# Substitutions in a nanobody against the anti-sigma F factor antagonist

The surface that the nanobody covered on its target, the anti-sigma F factor antagonist from Bacillota, was mostly helical. It combined leucines and small residues with several basic side chains.

Target sequence: MEIVMKRAGSTLLVRMAGELDHHAVSGLRDKIDSKITLDNLKNVIFNFGGVDFMDSSGLGMVLGRYKLVSAQGGKVLACSLRPRVQRVFDLSGLQAKIPVFLSEQEALKNV

Starting nanobody: QVQLQESGGGLVQPGGSLRLSCAASGTIADILLLGWYRQAPGKERELVASIFSNGGTLYAESVEGRFTISRDNVKNTLYLQMNSLKPEDTAMYYCRDFDDDSWGQGTQVTVSS

Here is the predicted structure of the unmutated complex.
Amino acid sequence: MEIVMKRAGSTLLVRMAGELDHHAVSGLRDKIDSKITLDNLKNVIFNFGGVDFMDSSGLGMVLGRYKLVSAQGGKVLACSLRPRVQRVFDLSGLQAKIPVFLSEQEALKNV
Amino acid sequence: QVQLQESGGGLVQPGGSLRLSCAASGTIADILLLGWYRQAPGKERELVASIFSNGGTLYAESVEGRFTISRDNVKNTLYLQMNSLKPEDTAMYYCRDFDDDSWGQGTQVTVSS
């Protein structure tokens, strides 16, 4: 799992590649939370463009950030879902809480 | 915040069934994702099954068709029905609240002839 984090104003861009499983989310949660807190960021965009697989541990990491960000009035958005990840979003109904966009640029327009 | 306590483990013969329960100290209705993990001796914890607040479920391939996860938001309890048990299902089973990253203390399941 490879991760690149970038800022766009008050929004954190989290670009991920590989498999988002229990091993991959170890430490990722803390990195995201630290960046949000230290930089006083309001929103998070998860870019799944490089993600082939995501299990319930990956979902839990995303949901935890949704709860954290929403509690302070911010938004969590997702973009660039591949078919296997899209299926997990469909099954979970997560799109009702985390809007999904085709691209990172489209997600940024909706923060 | 919510405390979790597993029960229902025990010794069972291959092919047998067990039903695990995970009692929560508070309401689970607003918990978006709950699940069961297991840890066999000398192995890492592995996800067994998970259930969303909307009722959607995910299963590990090794248990699909044999195990059924369910939640009762009135009794604030998570269940794992385990059928057709095999010796490789022997493990300590833990329930998990993914929203708060909370774990129960575990219940032992032993499948042996």
């Amino acid at each position: 799992m490879e991760i690149v984090m970038k800022r766009a104003g008050s929004t954190l861009l989290v670009r991920m590649a590989g498999e988002l499983d229990h091993h991959a989310v170890s430490g990722l949660r803390d990195k995201i939370d630290s960046k949000i807190t230290l930089d006083n960021l309001k929103n998070v965009i998860f870019n799944f463009g490089g993600v082939d697989f995501m299990d319930s541990s990956g979902l839990g990491m995303v949901l935890g950030r949704y709860k954290l960000v929403s509690a302070q009035g911010g938004k969590v958005l997702a973009c660039s879902l591949r078919p296997r990840v899209q299926r997990v979003f469909d099954l979970s109904g997560l799109q009702a809480k985390i809007p999904v966009f085709l691209s990172e640029q489209e997600a940024l327009k909706n923060v | 915040q919510v405390q979790l306590q597993e029960s229902g483990g025990g010794l069972v013969q291959p092919g047998g069934s067990l039903r695990l329960s995970c009692a929560a100290s508070g309401t689970i209705a607003d918990i978006l994702l709950l699940g069961w993990y297991r840890q066999a001796p000398g192995k890492e914890r592995e996800l067994v099954a998970s259930i969303f607040s909307n009722g959607g479920t995910l299963y590990a391939e090794s248990v699909e068709g044999r195990f059924t996860i369910s939640r009762d938001n009135v009794k604030n309890t998570l269940y794992l029905q385990m059928n057709s048990l095999k010796p490789e299902d022997t493990a300590m089973y833990y329930c998990r609240d993914f929203d708060d990253d909370s774990w129960g203390q575990g219940t032992q399941v032993t499948v042996s002839s």

Structures and effects on binding all came from computer prediction, and none was measured. Residues are numbered sequentially along each chain, without an antibody numbering scheme. Each candidate was made from the best design so far, called the working design, and compared with it.

## Glycine 56 to leucine

Binder Gly56, in CDR2, only grazed target Leu91. The predicted effect of leucine was negative, and the complex could not be modelled reliably. The loop may have needed glycine's flexibility or lacked room for a side chain.

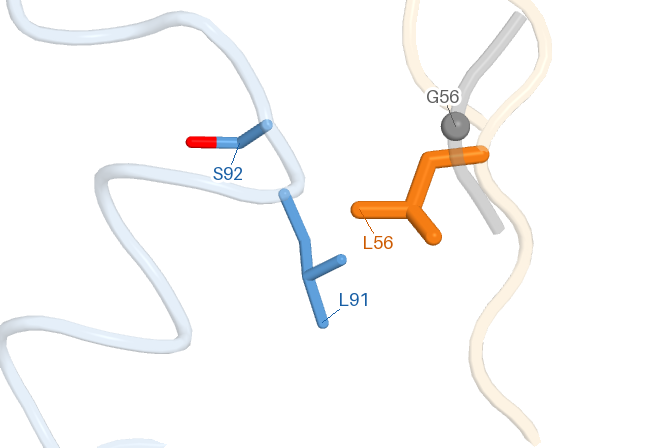
Glycine 56 to leucine near target Leu91 and Ser92, with the old residue in gray, the new one in orange and the target in blue. These views use one predicted model apiece and draw its polar contacts as dashes; the discussion ignores those that don't recur across predictions.

## Threonine 57 to isoleucine and phenylalanine 98 to threonine

Binder Thr57, in CDR2, brushed target Leu91, while Phe98, in CDR3, lay against target Ser56, Ser57 and Gly60. The calculation disfavored the pair. No dependable binding arrangement emerged, and either substitution could have been responsible.

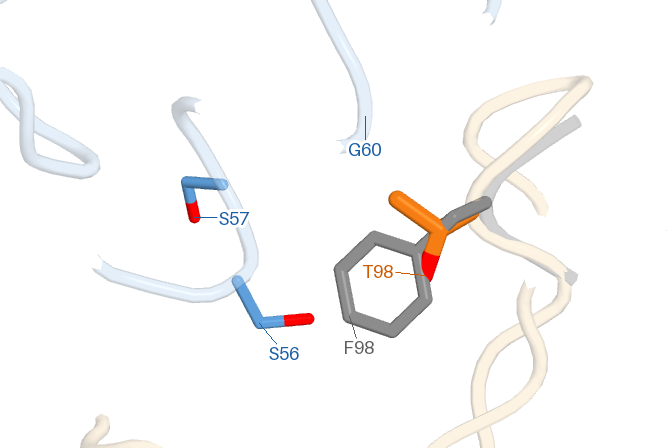
Phenylalanine 98 to threonine beside target Ser56, Ser57 and Gly60.

## Leucine 32 to glutamate and phenylalanine 98 to tyrosine

Binder Leu32, in CDR1, rested on target Leu63 and Lys97, and Phe98 covered target Ser56, Ser57 and Gly60. This candidate gave a predicted loss, with the nanobody's placement uncertain. Putting a charge against a leucine may have been costly, but the tyrosine's part could not be separated.

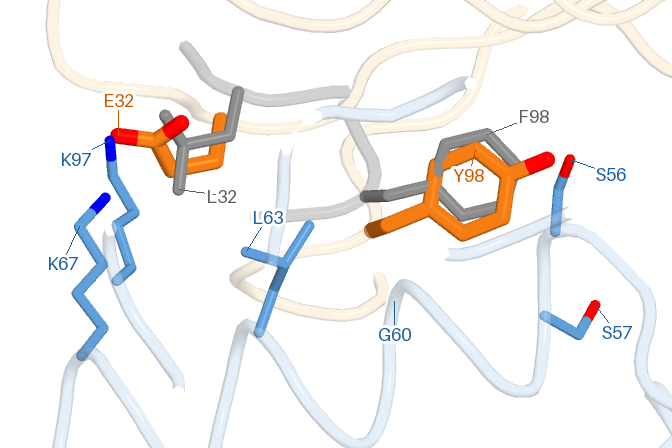
Leucine 32 to glutamate and phenylalanine 98 to tyrosine, with target Ser56, Ser57, Gly60, Leu63, Lys67 and Lys97.

## Isoleucine 31 to threonine

Binder Ile31, in CDR1, had no lasting contact with the target. The predicted effect was neutral. Threonine also stayed clear of the target, and the starting nanobody remained the working design.

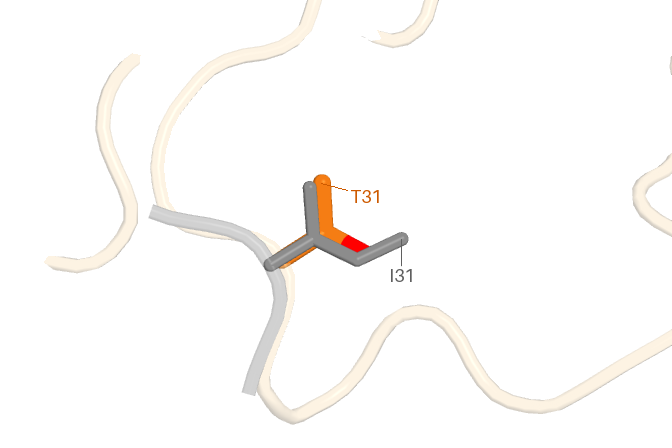
Isoleucine 31 to threonine, with no target residue near enough to draw.

## Leucine 33 to isoleucine

Binder Leu33, in CDR1, touched target Ser56 and Leu63. Isoleucine brought a predicted gain and entered the working design. It kept the Leu63 contact and exchanged Ser56 for target Leu59. The two isomers differ in where they branch, so shape probably let isoleucine settle better against the nonpolar leucines.

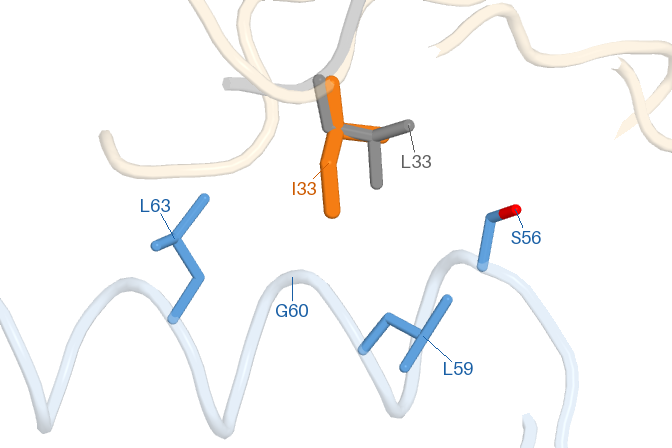
Leucine 33 to isoleucine among target Ser56, Leu59, Gly60 and Leu63.

## Isoleucine 31 to threonine alongside Ile33

Binder Ile31 still lay outside the interface. Threonine again left the prediction essentially unchanged and was not kept. It found no steady partner, which probably explained the indifference to polarity here.

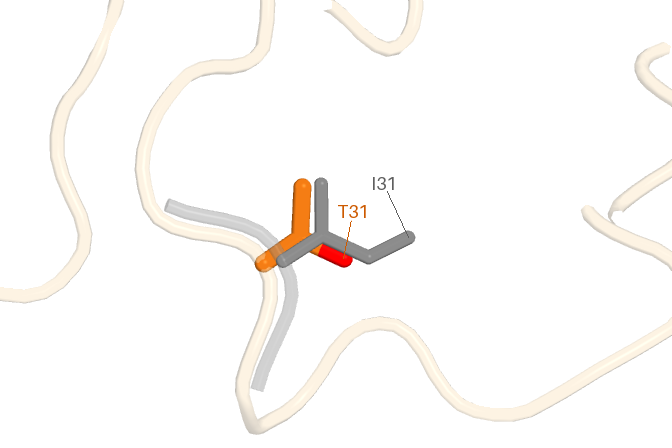
Isoleucine 31 to threonine, with no target residue within drawing range.

## Leucine 58 to tryptophan

Binder Leu58, in CDR2, leaned on target Leu91. Tryptophan was disfavored by the calculation. It made no consistent target contact, suggesting that the broad, rigid ring could not reproduce the fit between the leucines.

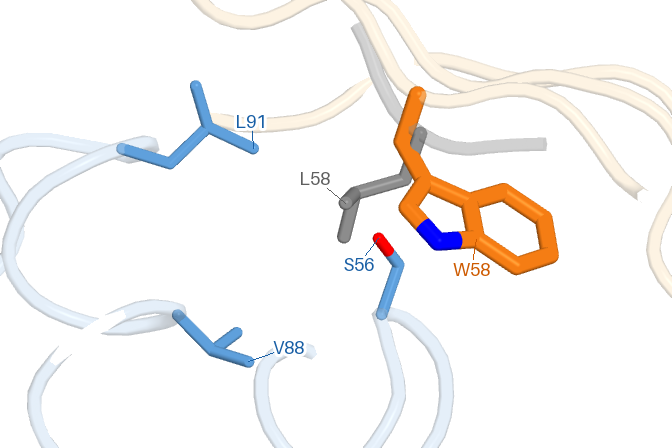
Leucine 58 to tryptophan near target Ser56, Val88 and Leu91.

## Serine 50 to tyrosine and aspartate 99 to glutamate

Binder Ser50, in CDR2, hydrogen-bonded to target Ser56. Asp99, in CDR3, lay against target Lys67 and formed a salt bridge with it. The predicted effect was strongly negative, and no trustworthy complex was obtained. Tyrosine may have crowded a site suited to serine, although the longer acid could also have contributed.

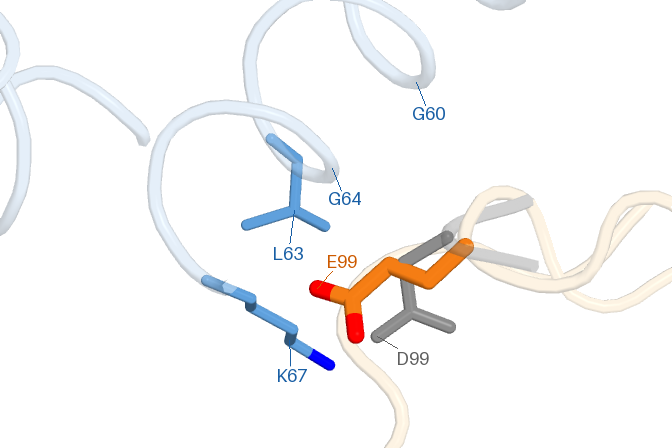
Aspartate 99 to glutamate, laid onto the earlier design's pose, with target Gly60, Leu63, Gly64 and Lys67.

## Alanine 29 to serine and phenylalanine 98 to glutamate

Binder Ala29, in CDR1, had no regular target partner, and Phe98 now touched target Ser56 and Gly60. The calculation favored the pair, and both were carried forward.

Binder Ser29 stayed off the target, whereas Glu98 hydrogen-bonded to target Ser56 and lay against Ser57. Target Ser56 also gained contact with binder Phe52 and lost it with binder Leu47. A carboxylate plausibly suited these serines, but neither substitution was tested alone.

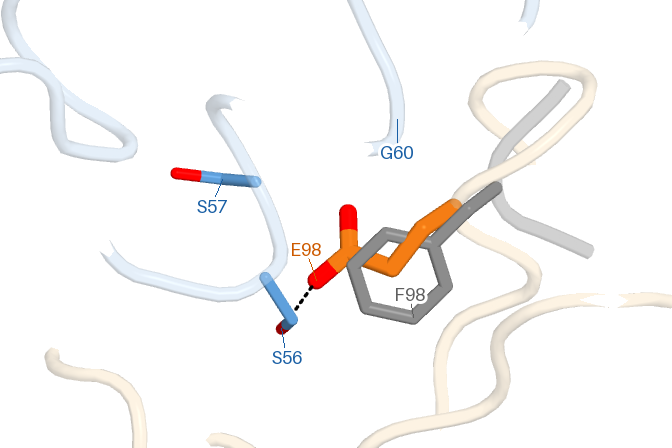
Phenylalanine 98 to glutamate beside target Ser56, Ser57 and Gly60.

## Arginine 96 to methionine

Binder Arg96, in CDR3, sat close to the like charge of target Arg29. Methionine produced no appreciable predicted change, so arginine stayed. The new side chain made no steady contact, and any repulsion it relieved was apparently minor.

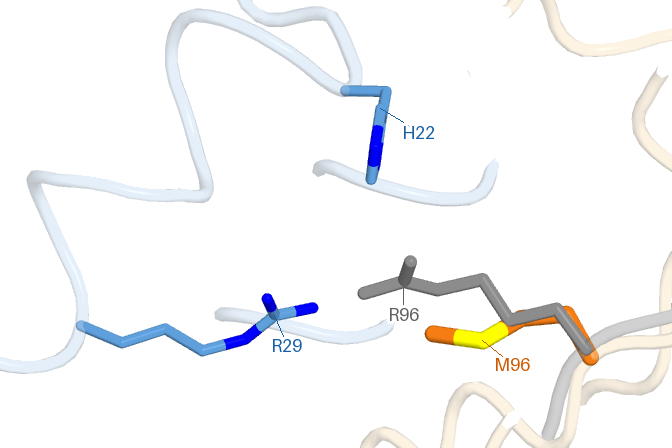
Arginine 96 to methionine near target His22 and Arg29.

## Aspartate 99 to proline

Binder Asp99 now touched target Leu63 as well as its salt-bridge partner, Lys67. The predicted gain was large, and proline joined the working design.

Pro99 nestled against target Gly60 and Leu63, and the backbones of both Pro99 and Glu98 hydrogen-bonded to target Arg29. Binder Asp100 took over the bridge to Lys67. Binder Ile33 reached target Leu94, while Phe52 left target Leu59. Proline restricts the backbone, so it probably held CDR3 in a useful shape while its ring covered the helix surface that glycine leaves open.

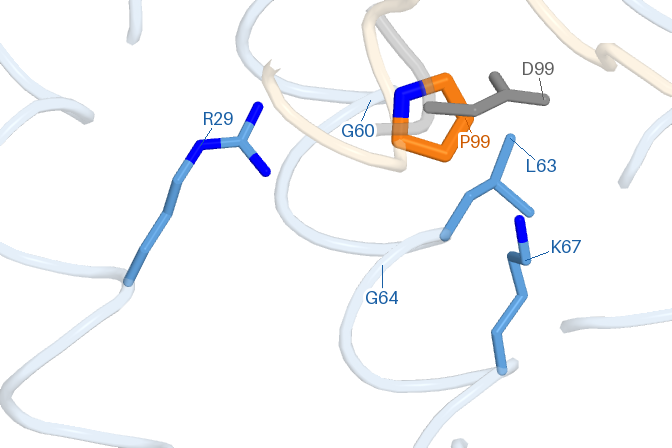
Aspartate 99 to proline with target Arg29, Gly60, Leu63, Gly64 and Lys67.

## Isoleucine 33 to leucine and proline 99 to aspartate

Binder Ile33 touched target Leu59, Leu63 and Leu94, while Pro99 met Gly60 and Leu63 and bonded through its backbone to target Arg29. Restoring the starting residues caused a large predicted loss and left the binding mode uncertain. This agreed with their separate earlier results, without showing which reversal cost more.

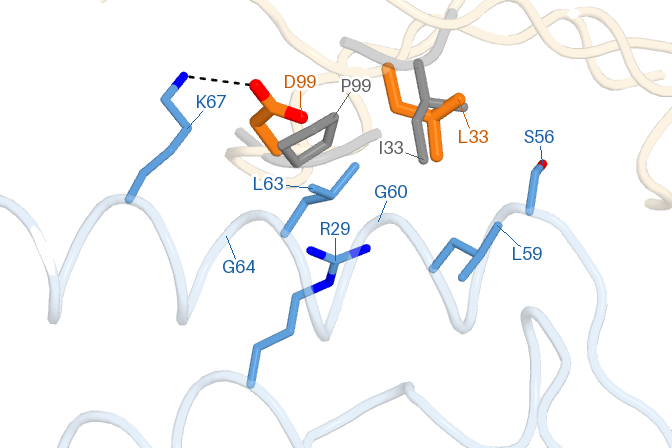
Isoleucine 33 to leucine and proline 99 to aspartate, with target Arg29, Ser56, Leu59, Gly60, Leu63, Gly64 and Lys67.

## Asparagine 54 to tyrosine

Binder Asn54, in CDR2, hydrogen-bonded to the backbone of target Leu91 and Ser92. The calculation strongly disfavored tyrosine. The ring lay on target Gly93 without those bonds, and binder Ile33 lost target Leu94, although Phe52 regained Leu59. A short amide probably suited the exposed backbone at this helix end much better.

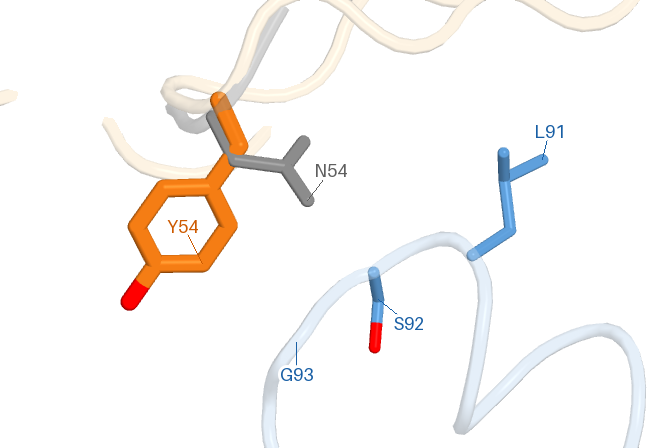
Asparagine 54 to tyrosine beside target Leu91, Ser92 and Gly93.

## Phenylalanine 52 to tryptophan

Binder Phe52, in CDR2, sat against target Ser56, Leu91 and Ser92. For tryptophan, the predicted effect was strongly negative. It traded Ser56 for target Leu59, while Ile33 lost target Leu94 and Pro99 lost its bond to target Arg29. The larger ring seemed to disturb the fit of the other loops.

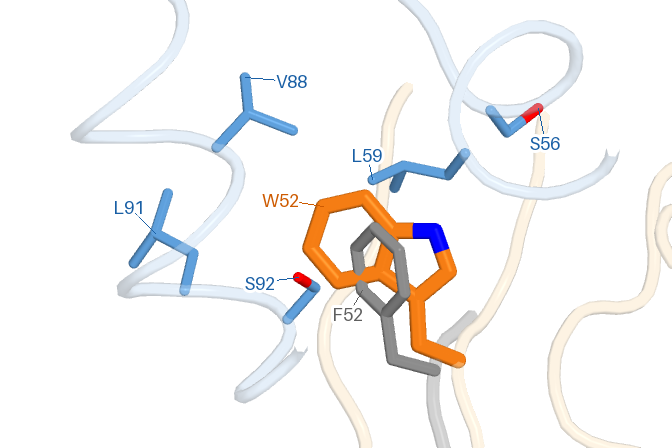
Phenylalanine 52 to tryptophan among target Ser56, Leu59, Val88, Leu91 and Ser92.

## Isoleucine 28 to leucine

Binder Ile28, in CDR1, made no persistent target contact. Leucine was neither favored nor disfavored by the calculation and was not adopted. It too lay off the interface, where branching presumably mattered little.

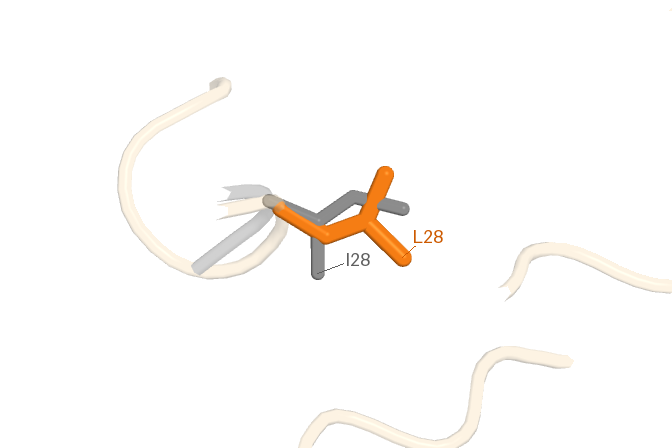
Isoleucine 28 to leucine, with no target residue close enough to show.

## Phenylalanine 52 to tyrosine

The ring of binder Phe52 contacted target Ser56, Leu91 and Ser92. Adding a hydroxyl gave a predicted loss. Tyrosine kept the same partners, so the contacts did not explain the result, though a polar group may have been unwelcome here.

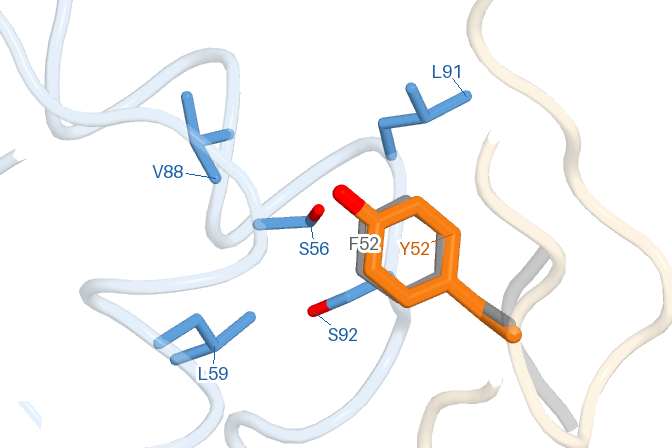
Phenylalanine 52 to tyrosine among target Ser56, Leu59, Val88, Leu91 and Ser92.

## Serine 53 to glycine and aspartate 101 to threonine

Binder Ser53, in CDR2, skimmed target Leu94, and Asp101, in CDR3, lay against target Arg29. Together the substitutions gave a large predicted loss.

Gly53 had no steady contact, and Thr101 scarcely reached Arg29. Binder Ile31 replaced Leu32 on target Leu63 and Lys97, Ile33 lost Leu94, and Phe52 picked up Leu59. A looser CDR2, the removal of an acid near arginine, or both could have been at fault.

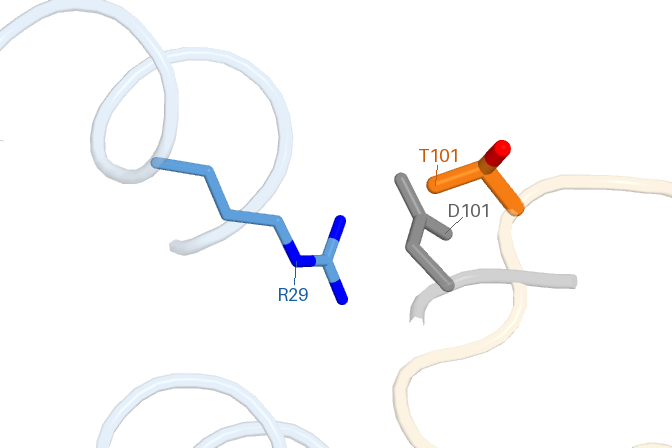
Aspartate 101 to threonine beside target Arg29.

## Phenylalanine 52 to histidine

Binder Phe52 still spanned target Ser56, Leu91 and Ser92. Histidine was strongly disfavored by the calculation. It touched only target Leu59, and the contacts of Ile33 with target Leu94, Glu98 with target Ser57 and Pro99 with target Arg29 were lost. Since larger and more polar rings had all fared worse, this site appeared to prefer both the size and the nonpolar character of phenylalanine.

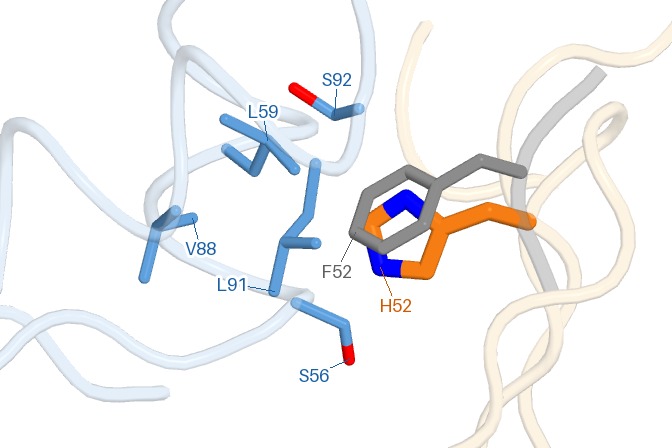
Phenylalanine 52 to histidine among target Ser56, Leu59, Val88, Leu91 and Ser92.

## The final design and the target's preferences

The best design overall carried alanine 29 to serine, leucine 33 to isoleucine, phenylalanine 98 to glutamate and aspartate 99 to proline. It showed a large predicted gain over the start, and its interface was modelled with confidence.

Final nanobody: QVQLQESGGGLVQPGGSLRLSCAASGTISDILILGWYRQAPGKERELVASIFSNGGTLYAESVEGRFTISRDNVKNTLYLQMNSLKPEDTAMYYCRDEPDDSWGQGTQVTVSS

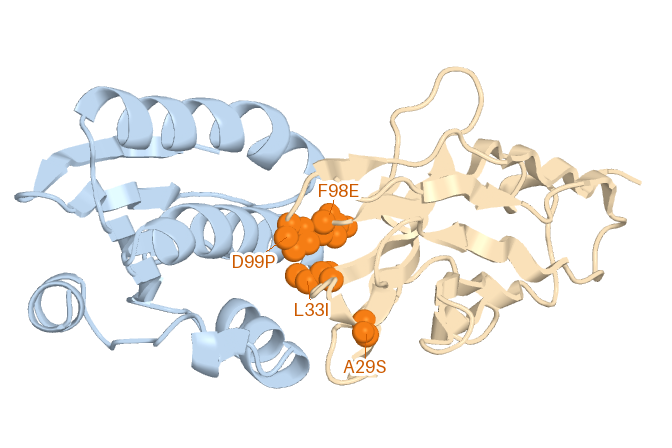
The final complex, with the target in pale blue, the binder in pale orange and the side chains that differ from the start as orange spheres.

The predictions favored closely fitting nonpolar side chains on the target's leucines. Binder Ile33 covered Leu59, Leu63 and Leu94, Pro99 covered Gly60 and Leu63, and Phe52 and Leu58 met Leu91. Binder Leu32 added contact with target Leu63 and Lys97.

Around them, the favored design used short polar side chains, with binder Asn54 bonding to the backbone of target Leu91 and Ser92, and Ser50 to target Ser56. Its CDR3 acids placed Glu98 by target Ser57, Asp100 by Lys67 and Asp101 by Arg29, which also bonded to the loop's backbone. Support for Ser50 and these acids was less direct, since none was changed alone. The framework contacts with target His22, His23 and Asp55 went untested.

The substitutions tried at binder positions 28, 31 and 96 made little predicted difference. The calculation advised against added bulk at binder positions 54, 56 and 58, against larger or more polar rings at 52, and against giving up isoleucine at 33 and proline at 99.